The target is the sulfurtransferase TusA from Commensalibacter.

Target sequence: MGEIILDLKDLRCPLPILKANRVLQTLEPGDCLRVLATDRHTIKDFHEFCRKTGHSLIAFSEQGNNLSFLIKKK

Starting nanobody (VHH), numbered sequentially: QLQLVESGGGLVQAGGSMRLSCAASGTSDFVYLGWHRQAPGKQRELVAKILFGRPSYDDSVKGRFTISRDNTKNTVYLQMNSLKVEDTAVYYCAALSKSSGDELYWGQGTQVTVSS

Backbone model:
């Protein structure tokens, strides 16, 4: 099962959350979405988003300014 | 149609307080409500937001600024305390409703000037 990659680098709050939510709505339960971002507000935003929606934030990594979130659709 | 009107800006001495208001019309089902600011020569930056009902703040204003919402007046506030010269900027209200898709609506801005 491959992951879908959504590149949201250089977008600022709240756009990364809104665009990721739009894509997650098109996925099936259990599908994974990898989100790439650079706005550090996304760290707290994706944690709150997943807690509120029930999606699982199963991985987070940071390399320099580049952030990566792996989200599993509930 | 969603419209946003900011008010409350002006001149204030460092250490002072100021309250900004953002009156919304057209709808009240907001997913995102935020205050952003733009200082001369800089990019517009997030100050404070309410996302899915939860307030959060940029580190530069945490502990000094408070965002709040009055649902009965369809108005968002930014209470700014302990103001610094570095807070000088045009402050913009931004909003997204459930019905507006992923397009942000912006007000025209209100100038806040902090003098030493």
């Amino acid at each position: 099962m491959g992951e879908i990659i959504l590149d949201l680098k250089d977008l600022r709050c709240p756009l990364p959350i809104l665009k990721a939510n739009r894509v997650l709505q098109t996925l099936e339960p259990g599908d994974c979405l990898r989100v790439l971002a650079t706005d550090r507000h996304t760290i707290k935003d994706f944690h709150e988003f997943c807690r509120k929606t029930g999606h699982s934030l199963i991985a987070f990594s940071e390399q320099g300014n580049n952030l990566s979130f792996l989200i599993k659709k509930k | 149609q969603l419209q946003l009107v900011e008010s409350g800006g002006g001149l204030v001495q460092a250490g002072g307080s100021m309250r900004l208001s953002c009156a919304a019309s057209g709808t009240s089902d907001f997913v995102y409500l935020g205050w952003h600011r733009q200082a001369p020569g800089k990019q517009r930056e997030l100050v404070a937001k309410i996302l899915f009902g939860r307030p959060s703040y940029d580190d530069s204003v945490k502990g000094r600024f408070t965002i709040s919402r009055d649902n009965t007046k369809n108005t968002v506030y930014l209470q700014m305390n302990s103001l610094k010269v570095e807070d000088t900027a045009v402050y913009y209200c931004a909003a997204l409703s459930k019905s507006s898709g992923d397009e942000l609506y912006w007000g025209q801005g209100t100038q806040v000037t902090v003098s030493s």

All structures and binding effects described here are predicted by computation, and none has been measured.

## Step 1: L104E

Following L104E, the target is predicted to be bound less well than by the starting design, which remains the reference, meaning the best design so far. Neither version can be placed reliably on the target, so no contact explains the effect of this CDR3 mutation.

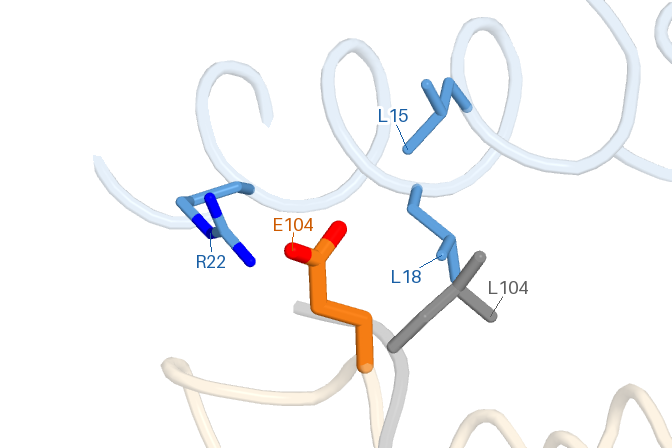
L104E near target L15, L18 and R22, with the old binder laid onto the new pose, the old side chain in gray, the new in orange and target residues in blue. These views use one predicted model apiece and draw its polar contacts as dashes; a bond that most other predictions lack is treated as absent in the text.

## Step 2: F52L/R54Y/L96I

For F52L/R54Y/L96I, the prediction is greatly enhanced binding, and this variant becomes the reference. The previously unplaced binder now adopts a defined pose on a largely helical site. In CDR2, L52 rests against target L18, N21 and F49, while Y54 lies along target K52. In CDR3, I96 meets target P14 and L18.

The aliphatic side chains plausibly suit this hydrophobic patch, and removing arginine may relieve repulsion from the target's lysine. This step alone cannot apportion the gain.

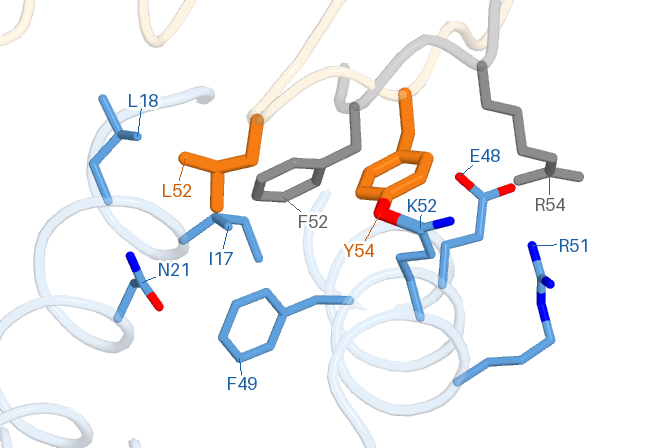
F52L and R54Y with target I17, L18, N21, E48, F49, R51 and K52.

## Step 3: L52S

The computed verdict on L52S is that binding worsens sharply. Binder L52 touches target L18, N21 and F49, whereas the serine variant has no dependable pose. Serine is probably too small and polar to cover that surface, which marks the leucine, retained in the reference, as a likely anchor.

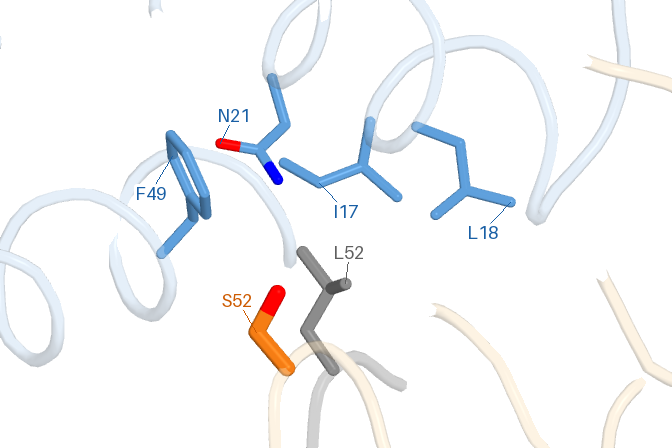
L52S with target I17, L18, N21 and F49.

## Step 4: I96L

In silico, I96L should lower affinity for the target, so isoleucine stays. Where I96 sits firmly against target P14 and L18, leucine only grazes these residues and L15. Binder L104 gains contact with target P14 without making up the loss. This reversion isolates one mutation from step 2, and since the two side chains are isomers, the preference probably reflects shape.

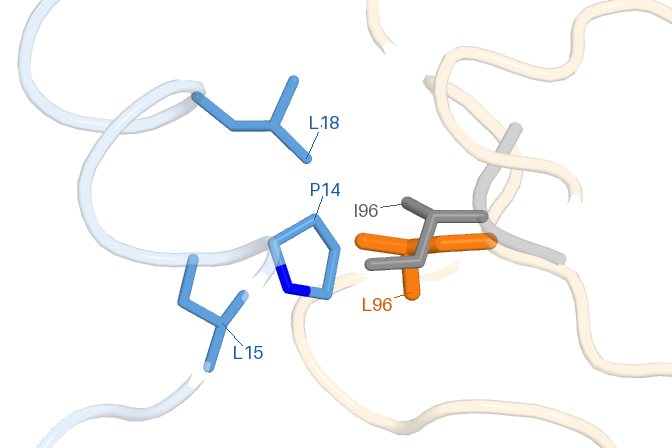
I96L beside target P14, L15 and L18.

## Step 5: V31A/P55I

V31A/P55I is classed by prediction as a probably neutral change, and the reference is kept. At CDR1 position 31, alanine still reaches target L18 as valine does. Binder P55 only brushes target E48, and its replacement finds no lasting partner. Neither original side chain appears essential.

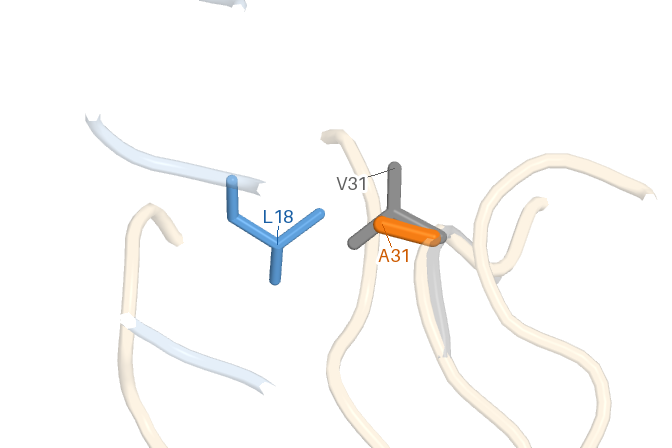
V31A beside target L18.

## Step 6: L51V/Y54E

Following L51V/Y54E, the target is expected to be bound far more weakly than by the reference. Binder L51 spans target P14, I17 and L18, but the shorter valine reaches only I17, and binder I96 also loses target P14. E54 keeps the tyrosine's contact with target K52 and adds a salt bridge to it.

Lost hydrophobic packing may outweigh the new ion pair, or the acid may itself be unwelcome near target E48. Neither mutation is kept.

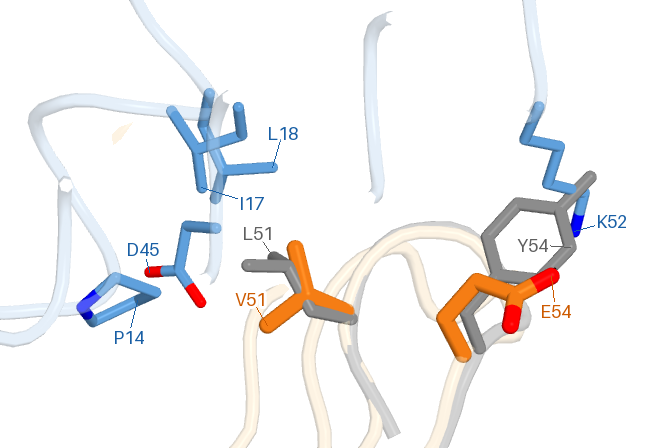
L51V/Y54E with target P14, I17, L18, D45 and K52.

## Step 7: I96Y

For I96Y, the prediction is reduced binding, and the reference stands. Tyrosine keeps contact with target L18 and hydrogen-bonds to R22, but gives up P14, and the pose shifts. Binder Y32, Q43 and L104 gain contacts with target L18, R12 and P14, respectively, while binder V31, K49 and L51 lose their packing against target L18, C13 and P14. The ring seems too bulky for the space that isoleucine fits.

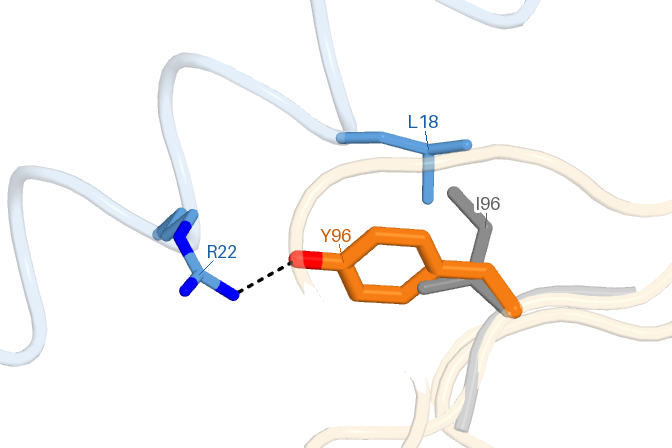
I96Y near target L18 and R22, with the old binder laid onto the new pose.

## Step 8: Y32W/Y54D

The modelled verdict on Y32W/Y54D is much poorer binding, and the pair is discarded. In the reference, binder Y32 lies against target P14 and Y54 against target K52, but the variant cannot be positioned with confidence. Tryptophan may crowd the proline, and aspartate offers little nonpolar surface while adding charge near target E48. Either could be responsible.

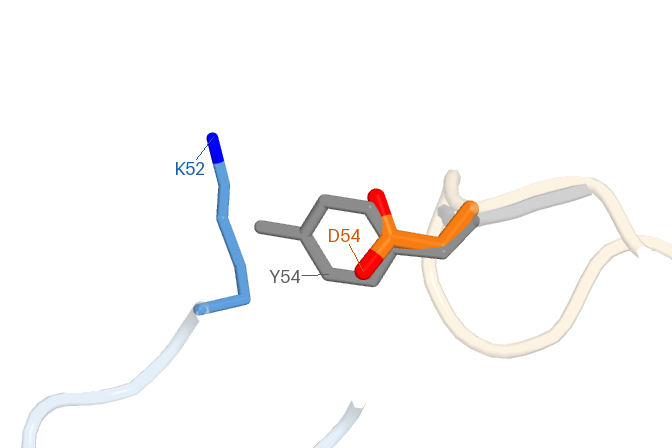
Y54D near target K52, with the variant laid onto the reference pose.

## Step 9: L52R/Y54S

In silico, L52R/Y54S should lower affinity severely, leaving the reference unchanged. The contacts of binder L52 with target L18, N21 and F49, and of Y54 with target K52, give way to an uncertain pose. Given step 3, losing the leucine could suffice, particularly as arginine brings a charge to a mostly nonpolar surface.

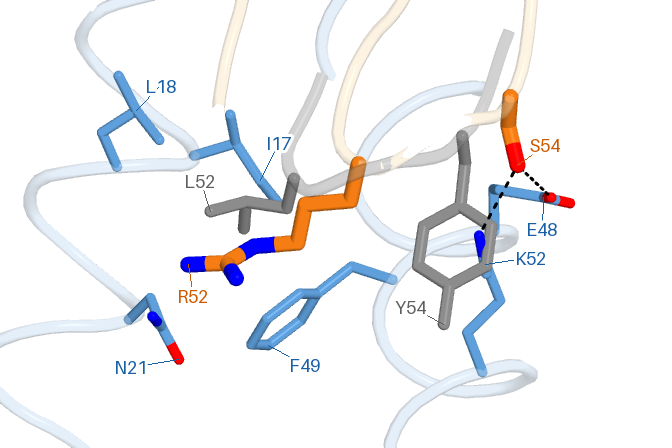
L52R/Y54S with target I17, L18, N21, E48, F49 and K52.

## Step 10: Y32Q/D102T

Y32Q/D102T is classed by prediction as probably a much weaker binder and is not retained. In the reference, binder D102 touches target L15 and forms salt bridges with K19 and R22, while binder Y32 covers target P14. The variant has no well-defined placement. Threonine cannot supply the charge and glutamine lacks the ring, but their separate costs are unresolved.

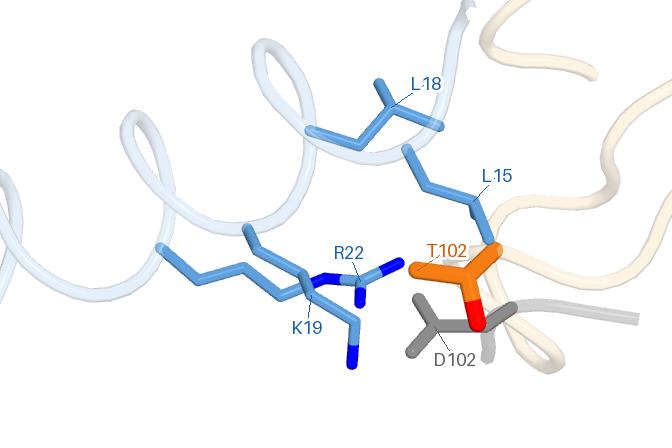
D102T near target L15, L18, K19 and R22, with the variant laid onto the reference pose.

## Step 11: Y32E/L51N/L52H

Following Y32E/L51N/L52H, the target is predicted to be bound far less well than by the reference, which is retained. The original residues together cover target P14, I17, L18, N21 and F49, and without them no reliable pose emerges. Burying their more polar replacements would probably cost hydration with little in return.

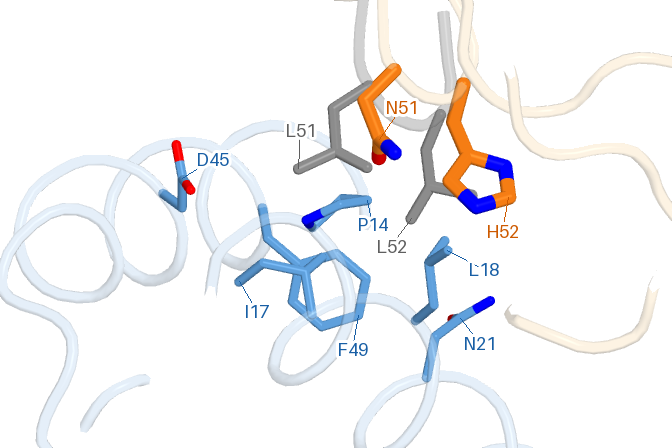
L51N and L52H near target P14, I17, L18, N21, D45 and F49, with the variant laid onto the reference pose.

## Step 12: Y54S/P55I/G101S

For Y54S/P55I/G101S, the prediction is essentially unchanged binding, so the reference stays. Binder position 54 trades packing against target K52 for E48, position 55 loses its marginal contact with E48, and position 101 loses its backbone hydrogen bond to target R22. Binder L52 and G53 gain backbone hydrogen bonds to target K52, which may compensate. The tolerance of serine at position 54 also points to L52R as the likelier cause in step 9.

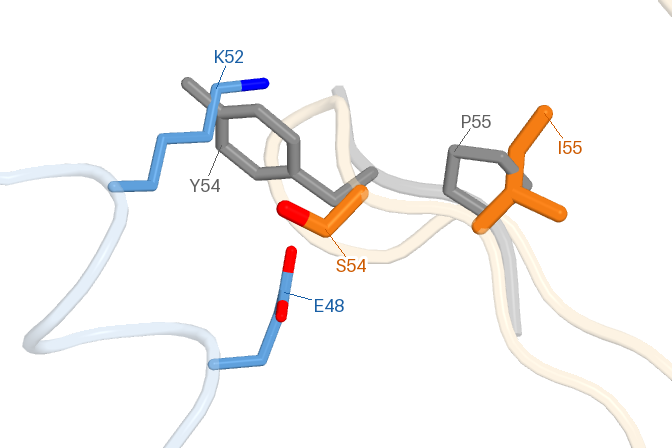
Y54S and P55I with target E48 and K52.

## Step 13: K49L

The computed verdict on K49L is that binding worsens, and lysine is kept. Binder K49 lies against target C13 and forms a salt bridge with D45. Leucine loses the bridge and scarcely reaches C13, while binder L51 slips from target P14. This part of the site appears to reward a long, positively charged side chain over added hydrophobicity.

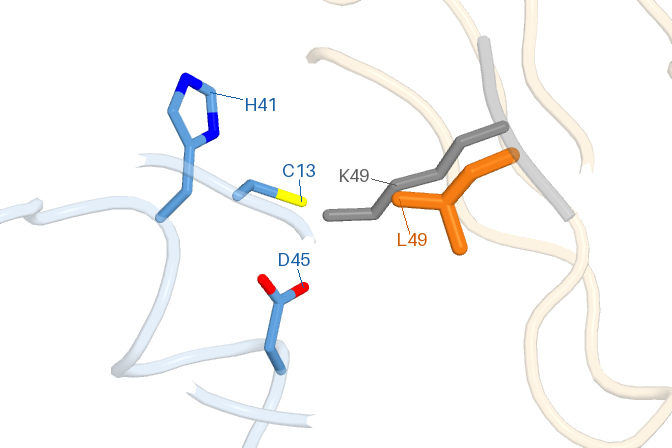
K49L with target C13, H41 and D45.

## Step 14: L51K

In silico, L51K should lower affinity greatly, and it is not carried forward. Leucine contacts target P14, I17 and L18, whereas lysine leaves the binder without a settled pose, presumably because its charge is costly to bury there. This single mutation supports the inference that replacing binder L51 contributes to the losses in steps 6 and 11.

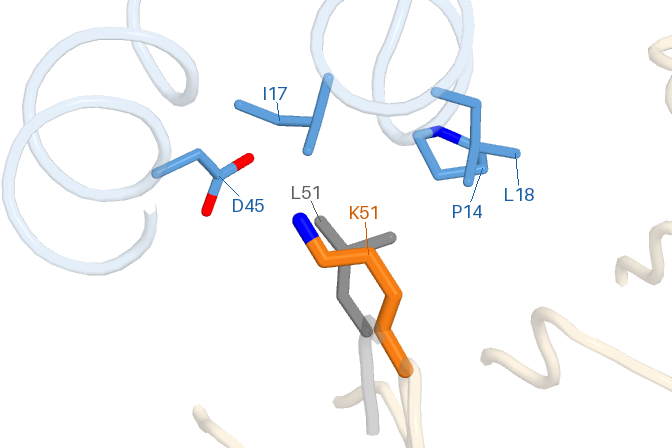
L51K with target P14, I17, L18 and D45.

## Step 15: L104E

L104E, applied to the current reference, is classed by prediction as probably a better binder and becomes the new reference. Binder L104 has no persistent target contact, and glutamate only skims target P14, so the contacts do not explain the gain. The same mutation is unfavorable in step 1, suggesting that an outcome obtained without a defined pose may not transfer to another background.

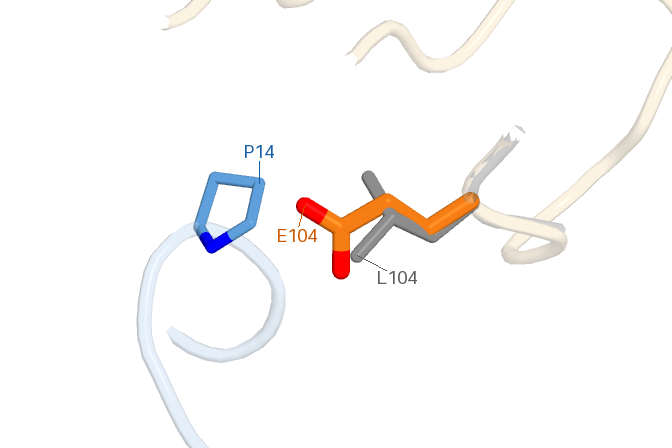
L104E beside target P14.

## Step 16: Y32E/Y57Q/G101Q

Following Y32E/Y57Q/G101Q, the target is expected to be bound much more weakly than by the reference, which stands. Binder Y32 normally covers target P14, while Y57 and G101 make backbone hydrogen bonds to target K44 and R22, respectively. The variant has no trustworthy pose. Every variant lacking binder Y32 fares badly, which suggests that its ring matters, although none changes that residue alone.

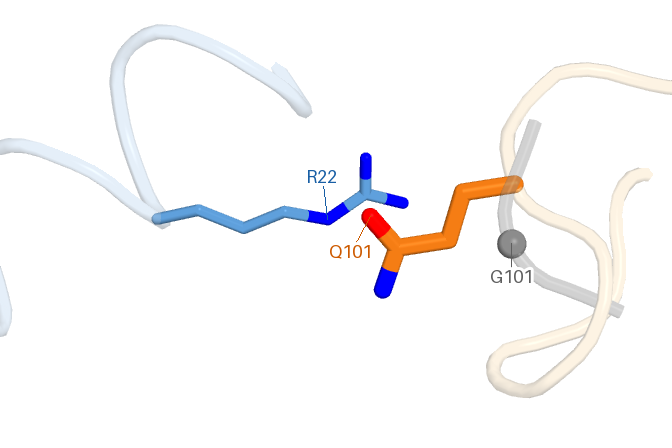
G101Q near target R22, with the variant laid onto the reference pose.

## Step 17: V31M/Y54I

For V31M/Y54I, the prediction is enhanced binding, and both mutations enter the reference. Methionine preserves the valine's contact with target L18. Isoleucine lies against both target E48 and K52, where tyrosine engages only K52, and may fit the aliphatic stems of these charged residues better. A contribution from the longer methionine is also possible.

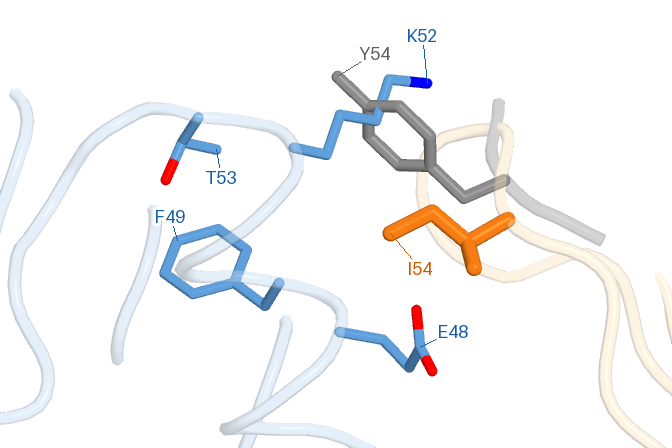
Y54I with target E48, F49, K52 and T53.

## Step 18: Y57H

The modelled verdict on Y57H is that binding holds steady, and the reference is unchanged. Binder Y57 makes a backbone hydrogen bond to target K44, whereas histidine retains only a glancing contact. This interaction therefore seems to contribute little.

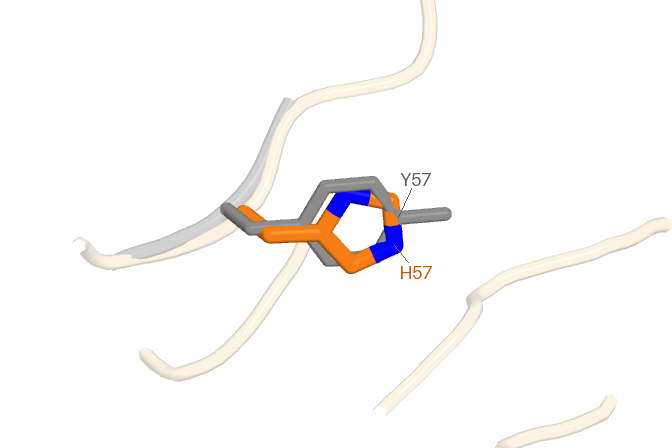
Y57H, with no target residue close enough to be drawn.

## The resulting design and its interface

The best design is that of step 17, which carries V31M/F52L/R54I/L96I/L104E relative to the start. It is predicted to bind far better than the starting nanobody, through a confidently modelled interface.

Final sequence: QLQLVESGGGLVQAGGSMRLSCAASGTSDFMYLGWHRQAPGKQRELVAKILLGIPSYDDSVKGRFTISRDNTKNTVYLQMNSLKVEDTAVYYCAAISKSSGDEEYWGQGTQVTVSS

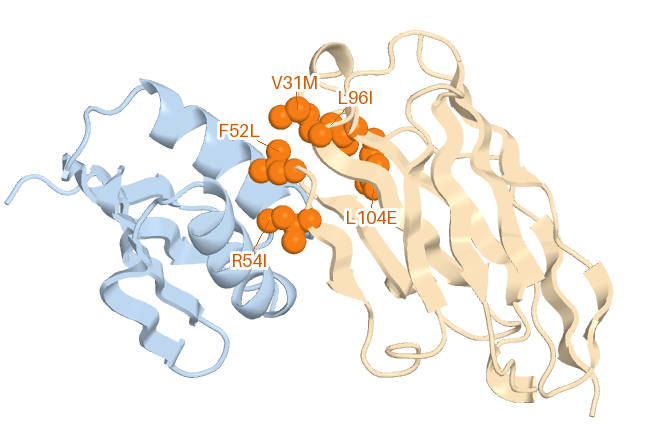
The final complex, with the target in pale blue, the binder in pale orange and side chains that differ from the start as orange spheres.

The predictions favor a closely fitted hydrophobic core over target P14, I17, L18 and F49. The binder supplies it through leucines at positions 51 and 52, isoleucine at 96 and probably tyrosine at 32. Complementary charges flank this core: binder K49 pairs with target D45, and binder D102 with target K19 and R22, although only K49 is tested alone.

Binder positions 31, 54, 55 and 57 are more permissive, with M31 and I54 favored as a pair, and glutamate at 104 is favored once the core is in place. The predictions argue against small, polar or charged replacements at 51 and 52, leucine or tyrosine at 96, and loss of the lysine at 49. More tentatively, they also argue against acids at 54, which appear only alongside other mutations.